Biochemist: What is the target, and where does the binder sit?

Structural biologist: It is a nitrogen fixation protein from Gammaproteobacteria, possibly a single domain. The binder, a nanobody, lies mainly along a loop near the C-terminus. Nothing here is measured: structures and binding effects alike are model predictions.

Biochemist: The target sequence is: MKIAIASQNKKSITDHAGRCRKFWLFDIENKAIVGQQLLELSKEQAFHGFSHDSAHPLDQVDMLIAGGMGKGFVNKMAKRNIQAVATTLQDPEQAARAIAAGVLPIKDASENCGCDCGGHHK

The starting nanobody is: QVKLQESGGGLVQPGGSLRLSCASSVPISSFYLMGWYRQAPGKQRELVAGINSESDTIYADSVKGRFTISRDDAKNTVFLQMNSLTTEDTAVYYCNAQVFPGPGSLLYWGQGTQVTVSS

Structure prediction before any mutation:
Amino acid sequence: MKIAIASQNKKSITDHAGRCRKFWLFDIENKAIVGQQLLELSKEQAFHGFSHDSAHPLDQVDMLIAGGMGKGFVNKMAKRNIQAVATTLQDPEQAARAIAAGVLPIKDASENCGCDCGGHHK
Amino acid sequence: QVKLQESGGGLVQPGGSLRLSCASSVPISSFYLMGWYRQAPGKQRELVAGINSESDTIYADSVKGRFTISRDDAKNTVFLQMNSLTTEDTAVYYCNAQVFPGPGSLLYWGQGTQVTVSS
């Protein structure tokens, strides 16, 4: 399983994934972290305003984690076969270990998210 | 509907212990994660501990080694044993249960129980 964790400052989990350009990628096998790398998107590759019919570097992941997100962003990621999940955790490595152990604490997606979600259409 | 009922809160001296219970109206084996959050006045609600159906656990750094979460599936109950309490543990403690469906999740909350650590 491969996961992305939004981390614009590379130290903490970013609250909004849509304008985030830096993501920690973790490879998880047998309830353990087996790989880690930083993925840096170009400005044009940030999900905010990105065409949903184009291939994206994050299409390689099974899950995307952020500190918050809107239902529209969740739906956009689901169309890419990416499960988008919000967490209360603030440390990217702690969140990756929690996913690996099946204990990630989660938050509801917000009904509206103005800047980084597609919840405004329909 | 899912109902979560906390018990075991109260007033305790620094260094003391309390055991919180959270009884579920449905089998707790149906949840992805059950656990405890706390909220002190003027602060955001924060994770304390969580436990999954395989008894894997997560703890906040501030409670590791002092608090122990456990489950009793036959009683549909999750417990939080809190030892070596300090005044910084004073908060309302909320039971939480999470279902982890496909593109979203469902969260259930108890009404909360007050824990006060004071001389």

Numbering runs sequentially along each chain, with no antibody scheme. I begin with L33T+Y59L. In CDR1, L33 rests on target V103 and P105, while CDR2's Y59 has no stable contact. Keep or drop?

Structural biologist: Drop it; predicted binding suffers badly, and no reliable pose emerges. Threonine may be too small and polar for that hydrophobic patch, though Y59L could contribute.

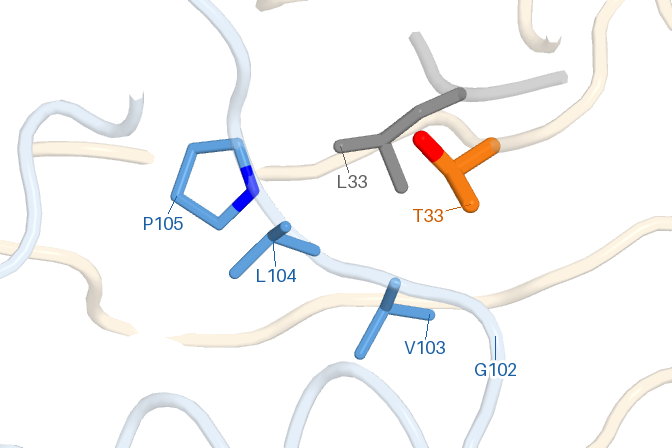
L33T near target V103 and P105, with the old side chain gray, the new one orange and target residues blue. Each close-up shows one of several predicted models, with close polar atoms joined by dashes; the description keeps to bonds found in a majority of the models.

Biochemist: Take S105A+L107N in CDR3. S105 touches target I106, and L107 lies against target I106, K107 and D108. What happens to binding?

Structural biologist: Improvement, as modelled, so this becomes the parent sequence. A105 has no stable contact, but N107 hydrogen-bonds to target D108 and the target I106 backbone. An amide probably suits this polar stretch better than leucine, although the substitutions aren't separated.

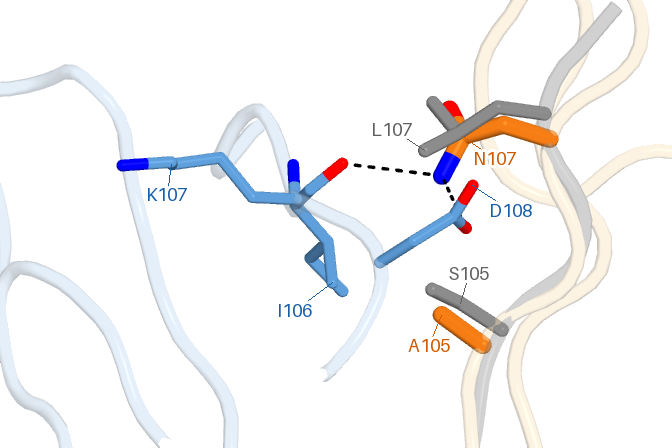
S105A+L107N beside target I106, K107 and D108.

Biochemist: In CDR2, D56 forms a salt bridge with target K31, while CDR3's G104 has no lasting contact. Can I order D56E+G104L without losing binding?

Structural biologist: Yes, binding is predicted to improve, and this is the new parent sequence. The pose shifts and E56 gives up the bridge, but L104 reaches target K107, A109 and N112. Binder P103 gains target V74 and a backbone bond to target A86, and Y59's backbone bonds to target Q94. The broader CDR3 footprint may outweigh the lost bridge.

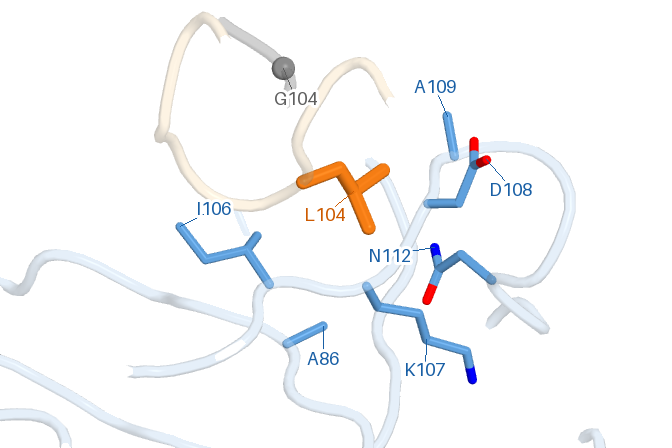
G104L near target K107, A109 and N112, with the old binder laid onto the new pose.

Biochemist: Is V99A+N107V likely to hurt? In CDR3, V99 has no consistent contact, and N107 sits against target D108.

Structural biologist: Yes, predicted binding falls. A99 stays off the target, V107 still touches D108, and Y59 loses its bond. Valine probably makes a poorer neighbor for a carboxylate, though V99A could alter the loop's support.

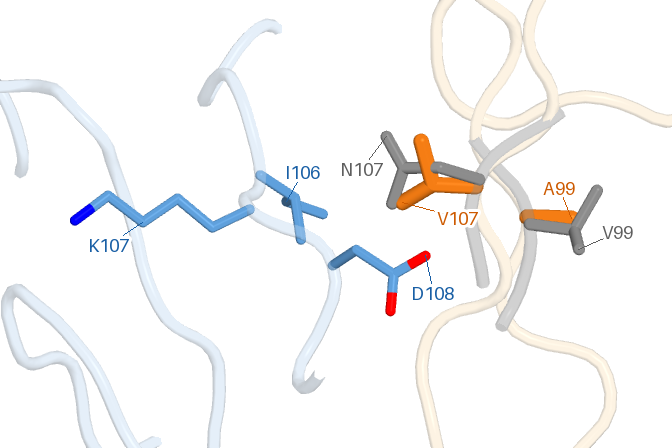
V99A+N107V with target I106, K107 and D108, the old binder laid onto the new pose.

Biochemist: CDR2's N52 bonds to the backbone of target A101 and G102 and touches target V103. The binder's own G102, in CDR3, grazes target A84, V85 and I106. Would you keep N52F+G102R?

Structural biologist: No; modelled binding drops sharply, with no dependable pose. Phenylalanine can't make asparagine's side-chain hydrogen bonds, and arginine may crowd the loop. Either could be responsible.

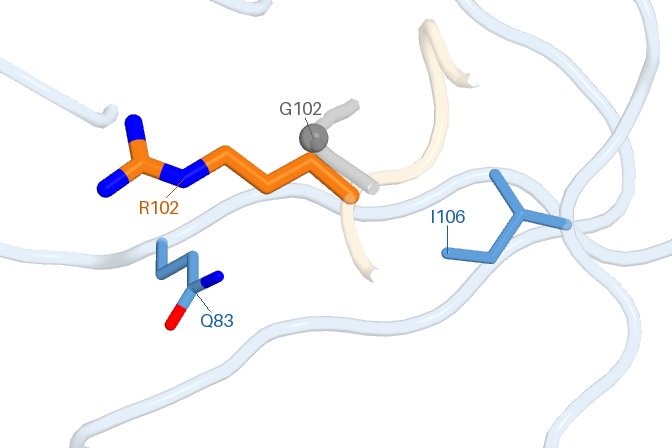
G102R near target Q83 and I106, with the variant laid onto the earlier pose.

Biochemist: Consider G102V+P103V, changing that glycine and the proline that meets target V74 and bonds to the target A86 backbone. Your verdict?

Structural biologist: Decline, by prediction. V102 finds no stable partner, and V103 only brushes target V74 and N75, without the A86 bond. Glycine and proline may shape a turn that valines reproduce poorly.

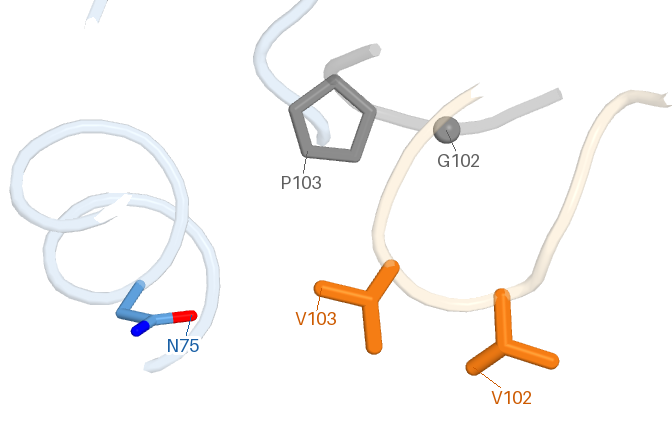
G102V+P103V near target N75, with the old binder laid onto the new pose.

Biochemist: Is L33V+N107D safe to order? L33 covers target V103 and P105, and N107 adjoins target D108.

Structural biologist: No, expect a large loss; the model can't place the binder confidently. Valine may fall short of the hydrophobic patch, and aspartate would put like charges together at D108.

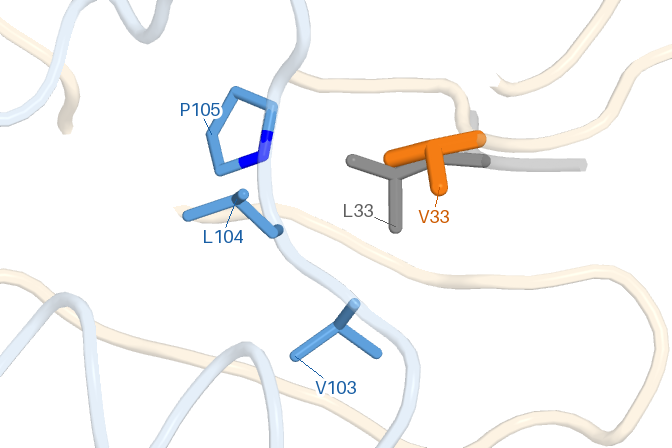
L33V near target V103, L104 and P105.

Biochemist: Would I58W+P103R harm the interaction? CDR2's I58 contacts target L89 and V103, and P103 meets target V74 and A86.

Structural biologist: Yes, severely, in the prediction. W58 retains its neighbors and adds target Q94, but R103 moves to target A78, and binder L104 leaves target K107 and A109. A disturbed CDR3 may cost more than tryptophan adds.

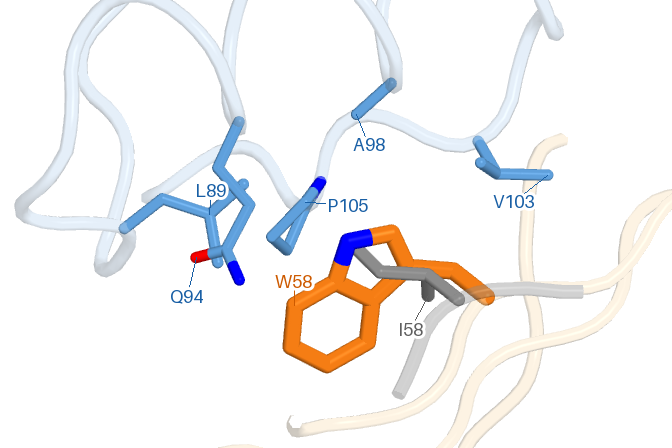
I58W among target L89, Q94, A98, V103 and P105.

Biochemist: CDR1's Y32 bonds to the target L104 backbone and leans on target I106. P103 still meets target V74 and A86. Does Y32W+P103L stay or go?

Structural biologist: It goes; computed binding is much weaker. W32 preserves those contacts and L103 still touches V74, but the backbone bonds from binder 103 to target A86 and binder A105 to target K107 disappear. Loop geometry may be the problem, though tryptophan isn't cleared.

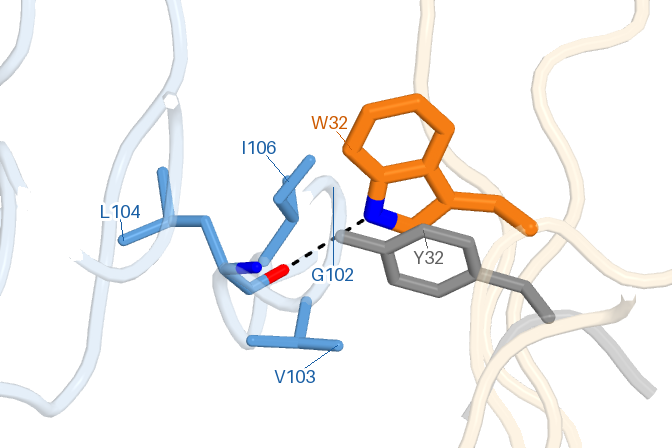
Y32W beside target G102, V103, L104 and I106.

Biochemist: Y32W+L33F enlarges adjacent CDR1 residues, which together contact target V103 through I106. Describe the consequence.

Structural biologist: Decline, and a steep one as predicted. No credible pose remains. The larger rings may not fit against this loop.

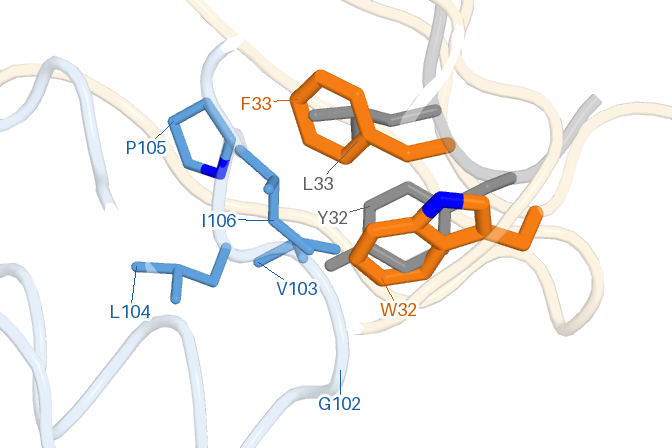
Y32W+L33F along target G102 through I106.

Biochemist: A105 touches target I106 and pairs backbones with target K107, while N107 contacts target D108. Can I order A105L+N107A without worry?

Structural biologist: No, predicted binding falls a long way. The pose shifts, L105 keeps I106 without the backbone bond, A107 loses contact, and P103 leaves target V74 and A86. Extra bulk at 105 and the missing amide at 107 are both plausible causes.

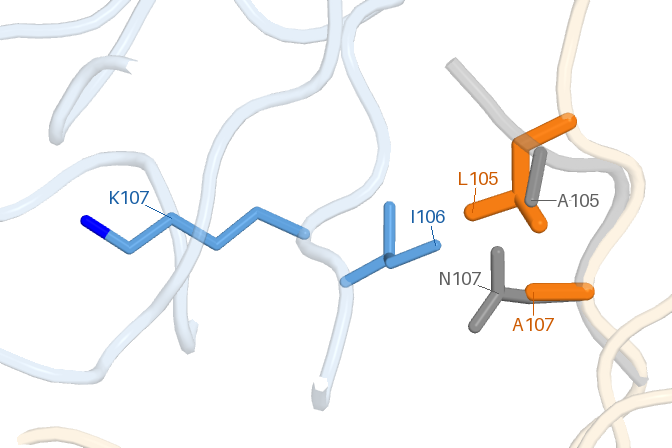
A105L+N107A near target I106 and K107, with the old binder laid onto the new pose.

Biochemist: Does G102M+P103V hurt? The glycine skims target A84, V85 and I106, and the proline engages target V74 and A86.

Structural biologist: Yes, the model expects weaker binding. In a shifted pose, M102's backbone bonds to target Q83, but V103 makes only glancing contacts and binder L104 loses target K107 and A109. Again, the turn may depend on glycine, proline or both.

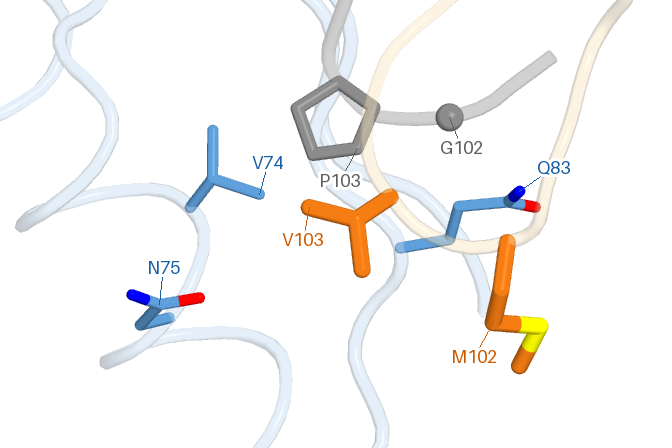
G102M+P103V near target V74, N75 and Q83, with the old binder laid onto the new pose.

Biochemist: Y32 holds target L104 and I106, and A105 meets target I106 and K107. Keep Y32W+A105L, or drop it?

Structural biologist: Drop it; predicted binding suffers heavily. W32 keeps the L104 bond and now lies on target I99 and G102, while L105 retains only I106. The pose moves and P103 loses target V74 and A86, as in the earlier A105L design, which casts suspicion on that leucine.

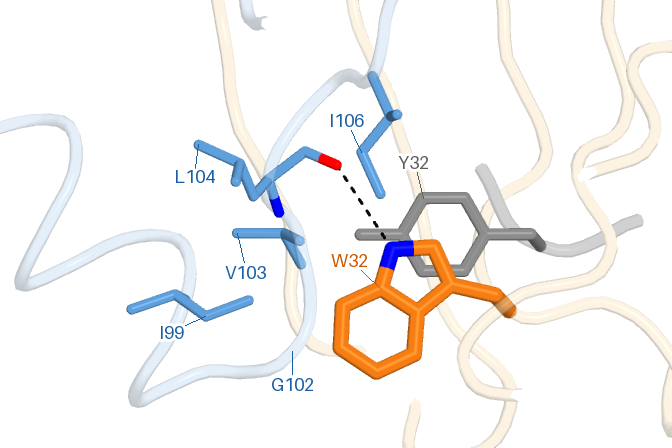
Y32W among target I99, G102, V103, L104 and I106.

Biochemist: What follows from L33Y+L104V? L33 sits on target V103 and P105, and binder L104 on target K107, A109 and N112.

Structural biologist: Decline, predicted to be large, with no trustworthy pose. Smaller and larger replacements for L33 have now shared this outcome, suggesting a close fit, though each came with another substitution.

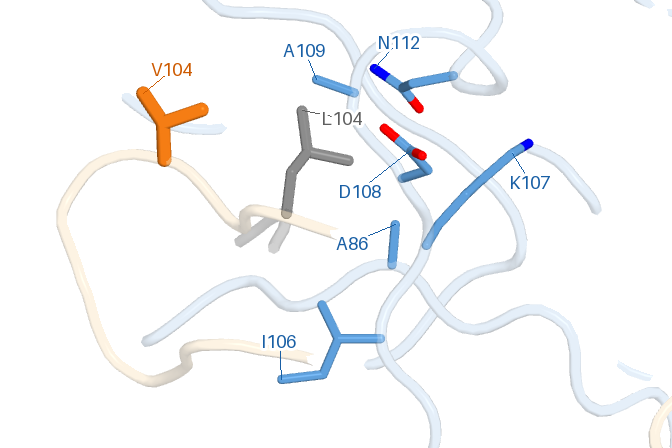
L104V near target K107, A109 and N112, with the variant laid onto the earlier pose.

Biochemist: In CDR3, P101 just brushes target I106, and L104 lies on target K107, A109 and N112. Could I order P101E+L104Q and retain binding?

Structural biologist: Yes, modelled binding improves, making this the parent sequence. The pose shifts, and Q104 turns to a target helix, resting on K71 and V74 and hydrogen-bonding to N75 and the K71 backbone. Glutamine's reach and amide probably suit that partly polar surface. E101 has no stable contact, but removing proline might help the loop rearrange.

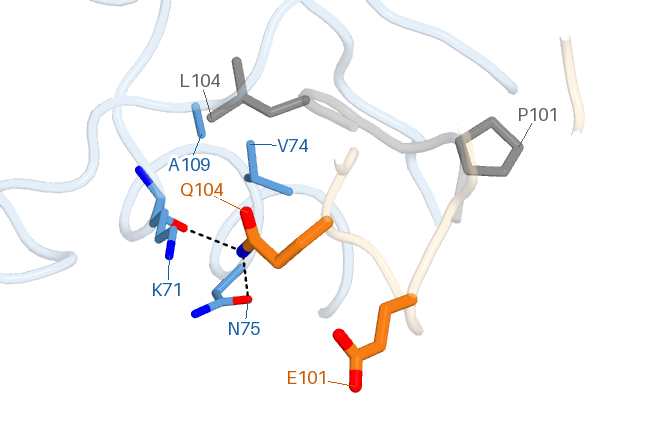
P101E+L104Q with target K71, V74, N75 and A109, the old binder laid onto the new pose.

Biochemist: Is Y32H+Q104D likely to do damage? Y32 now covers target G102, L104 and I106, and Q104 has those helix contacts.

Structural biologist: Yes, predicted binding weakens. H32 keeps the target L104 backbone bond and I106 but covers less, while D104 only skims target V74 and N75. Aspartate is shorter and lacks glutamine's hydrogen-bond donor, which may explain the lost bonds.

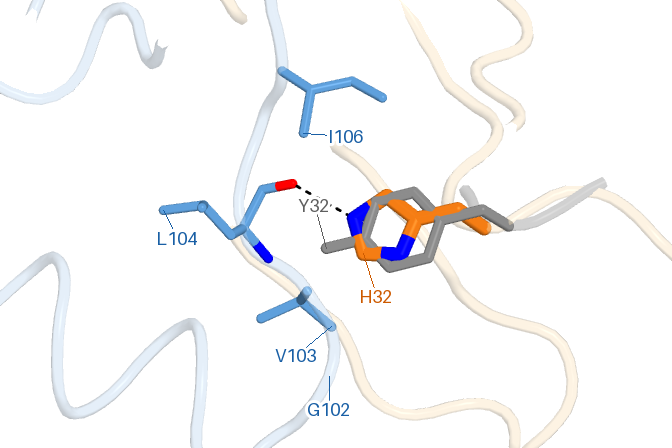
Y32H beside target G102, V103, L104 and I106.

Biochemist: P103 now rests on target V74 and A78, and N107 bonds to target D108 and the target I106 backbone. Would you keep P103I+N107Y?

Structural biologist: No; computed binding is far poorer. I103 retains both neighbors and Y107 bonds to the target backbone from I106 to D108, yet Q104 loses its helix hydrogen bonds. The gains at 107 may come at the cost of displacing the loop's tip.

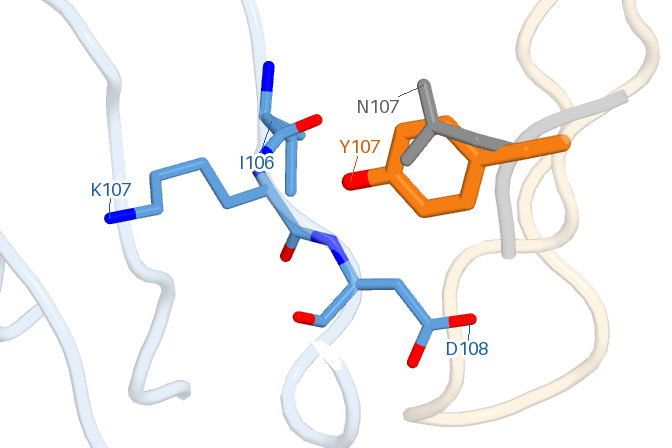
N107Y beside target I106, K107 and D108.

Biochemist: Which design comes out best overall?

Structural biologist: The one carrying D56E+P101E+G104Q+S105A+L107N. It is predicted to bind far better than the start, with a confidently modelled interface.

Its sequence is: QVKLQESGGGLVQPGGSLRLSCASSVPISSFYLMGWYRQAPGKQRELVAGINSESETIYADSVKGRFTISRDDAKNTVFLQMNSLTTEDTAVYYCNAQVFEGPQALNYWGQGTQVTVSS

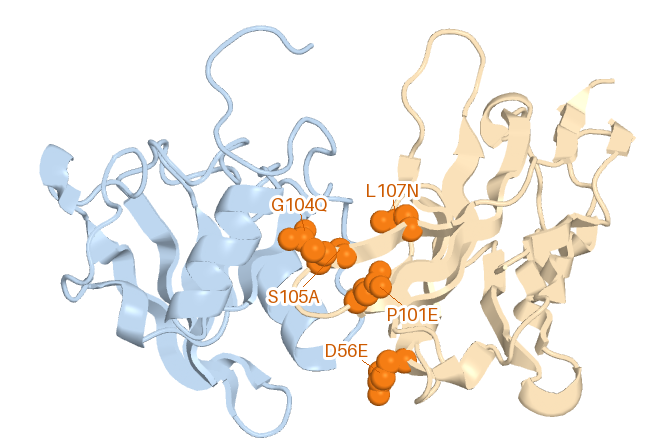
The final complex, with the target pale blue, the binder pale orange and side chains that differ from the start as orange spheres.

Biochemist: So what does this target want from a binder?

Structural biologist: The predictions favor hydrophobic cover and backbone hydrogen bonds along the target loop from A101 to D108. Binder L33 and I58 cover target V103, framework L47 meets target P105, and Y32, Q98, F100 and A105 surround target I106. Y32, N52, Q98 and N107 bond to that loop's backbone, while E54 pairs with target K31.

In CDR3, they favor glycine and proline at 102 and 103, with the proline on target V74 and A78, and a small residue at 105. Neutral amides suit the polar edges: glutamine at 104 for target K71 and N75, asparagine at 107 for target D108.

Since substitutions came in pairs, individual blame is uncertain. Still, the predictions argue against resizing L33, replacing P103, adding bulk at 32, 52 or 105, and putting aspartate at 104 or 107. They also discourage gaining local contacts at the expense of CDR3's fit.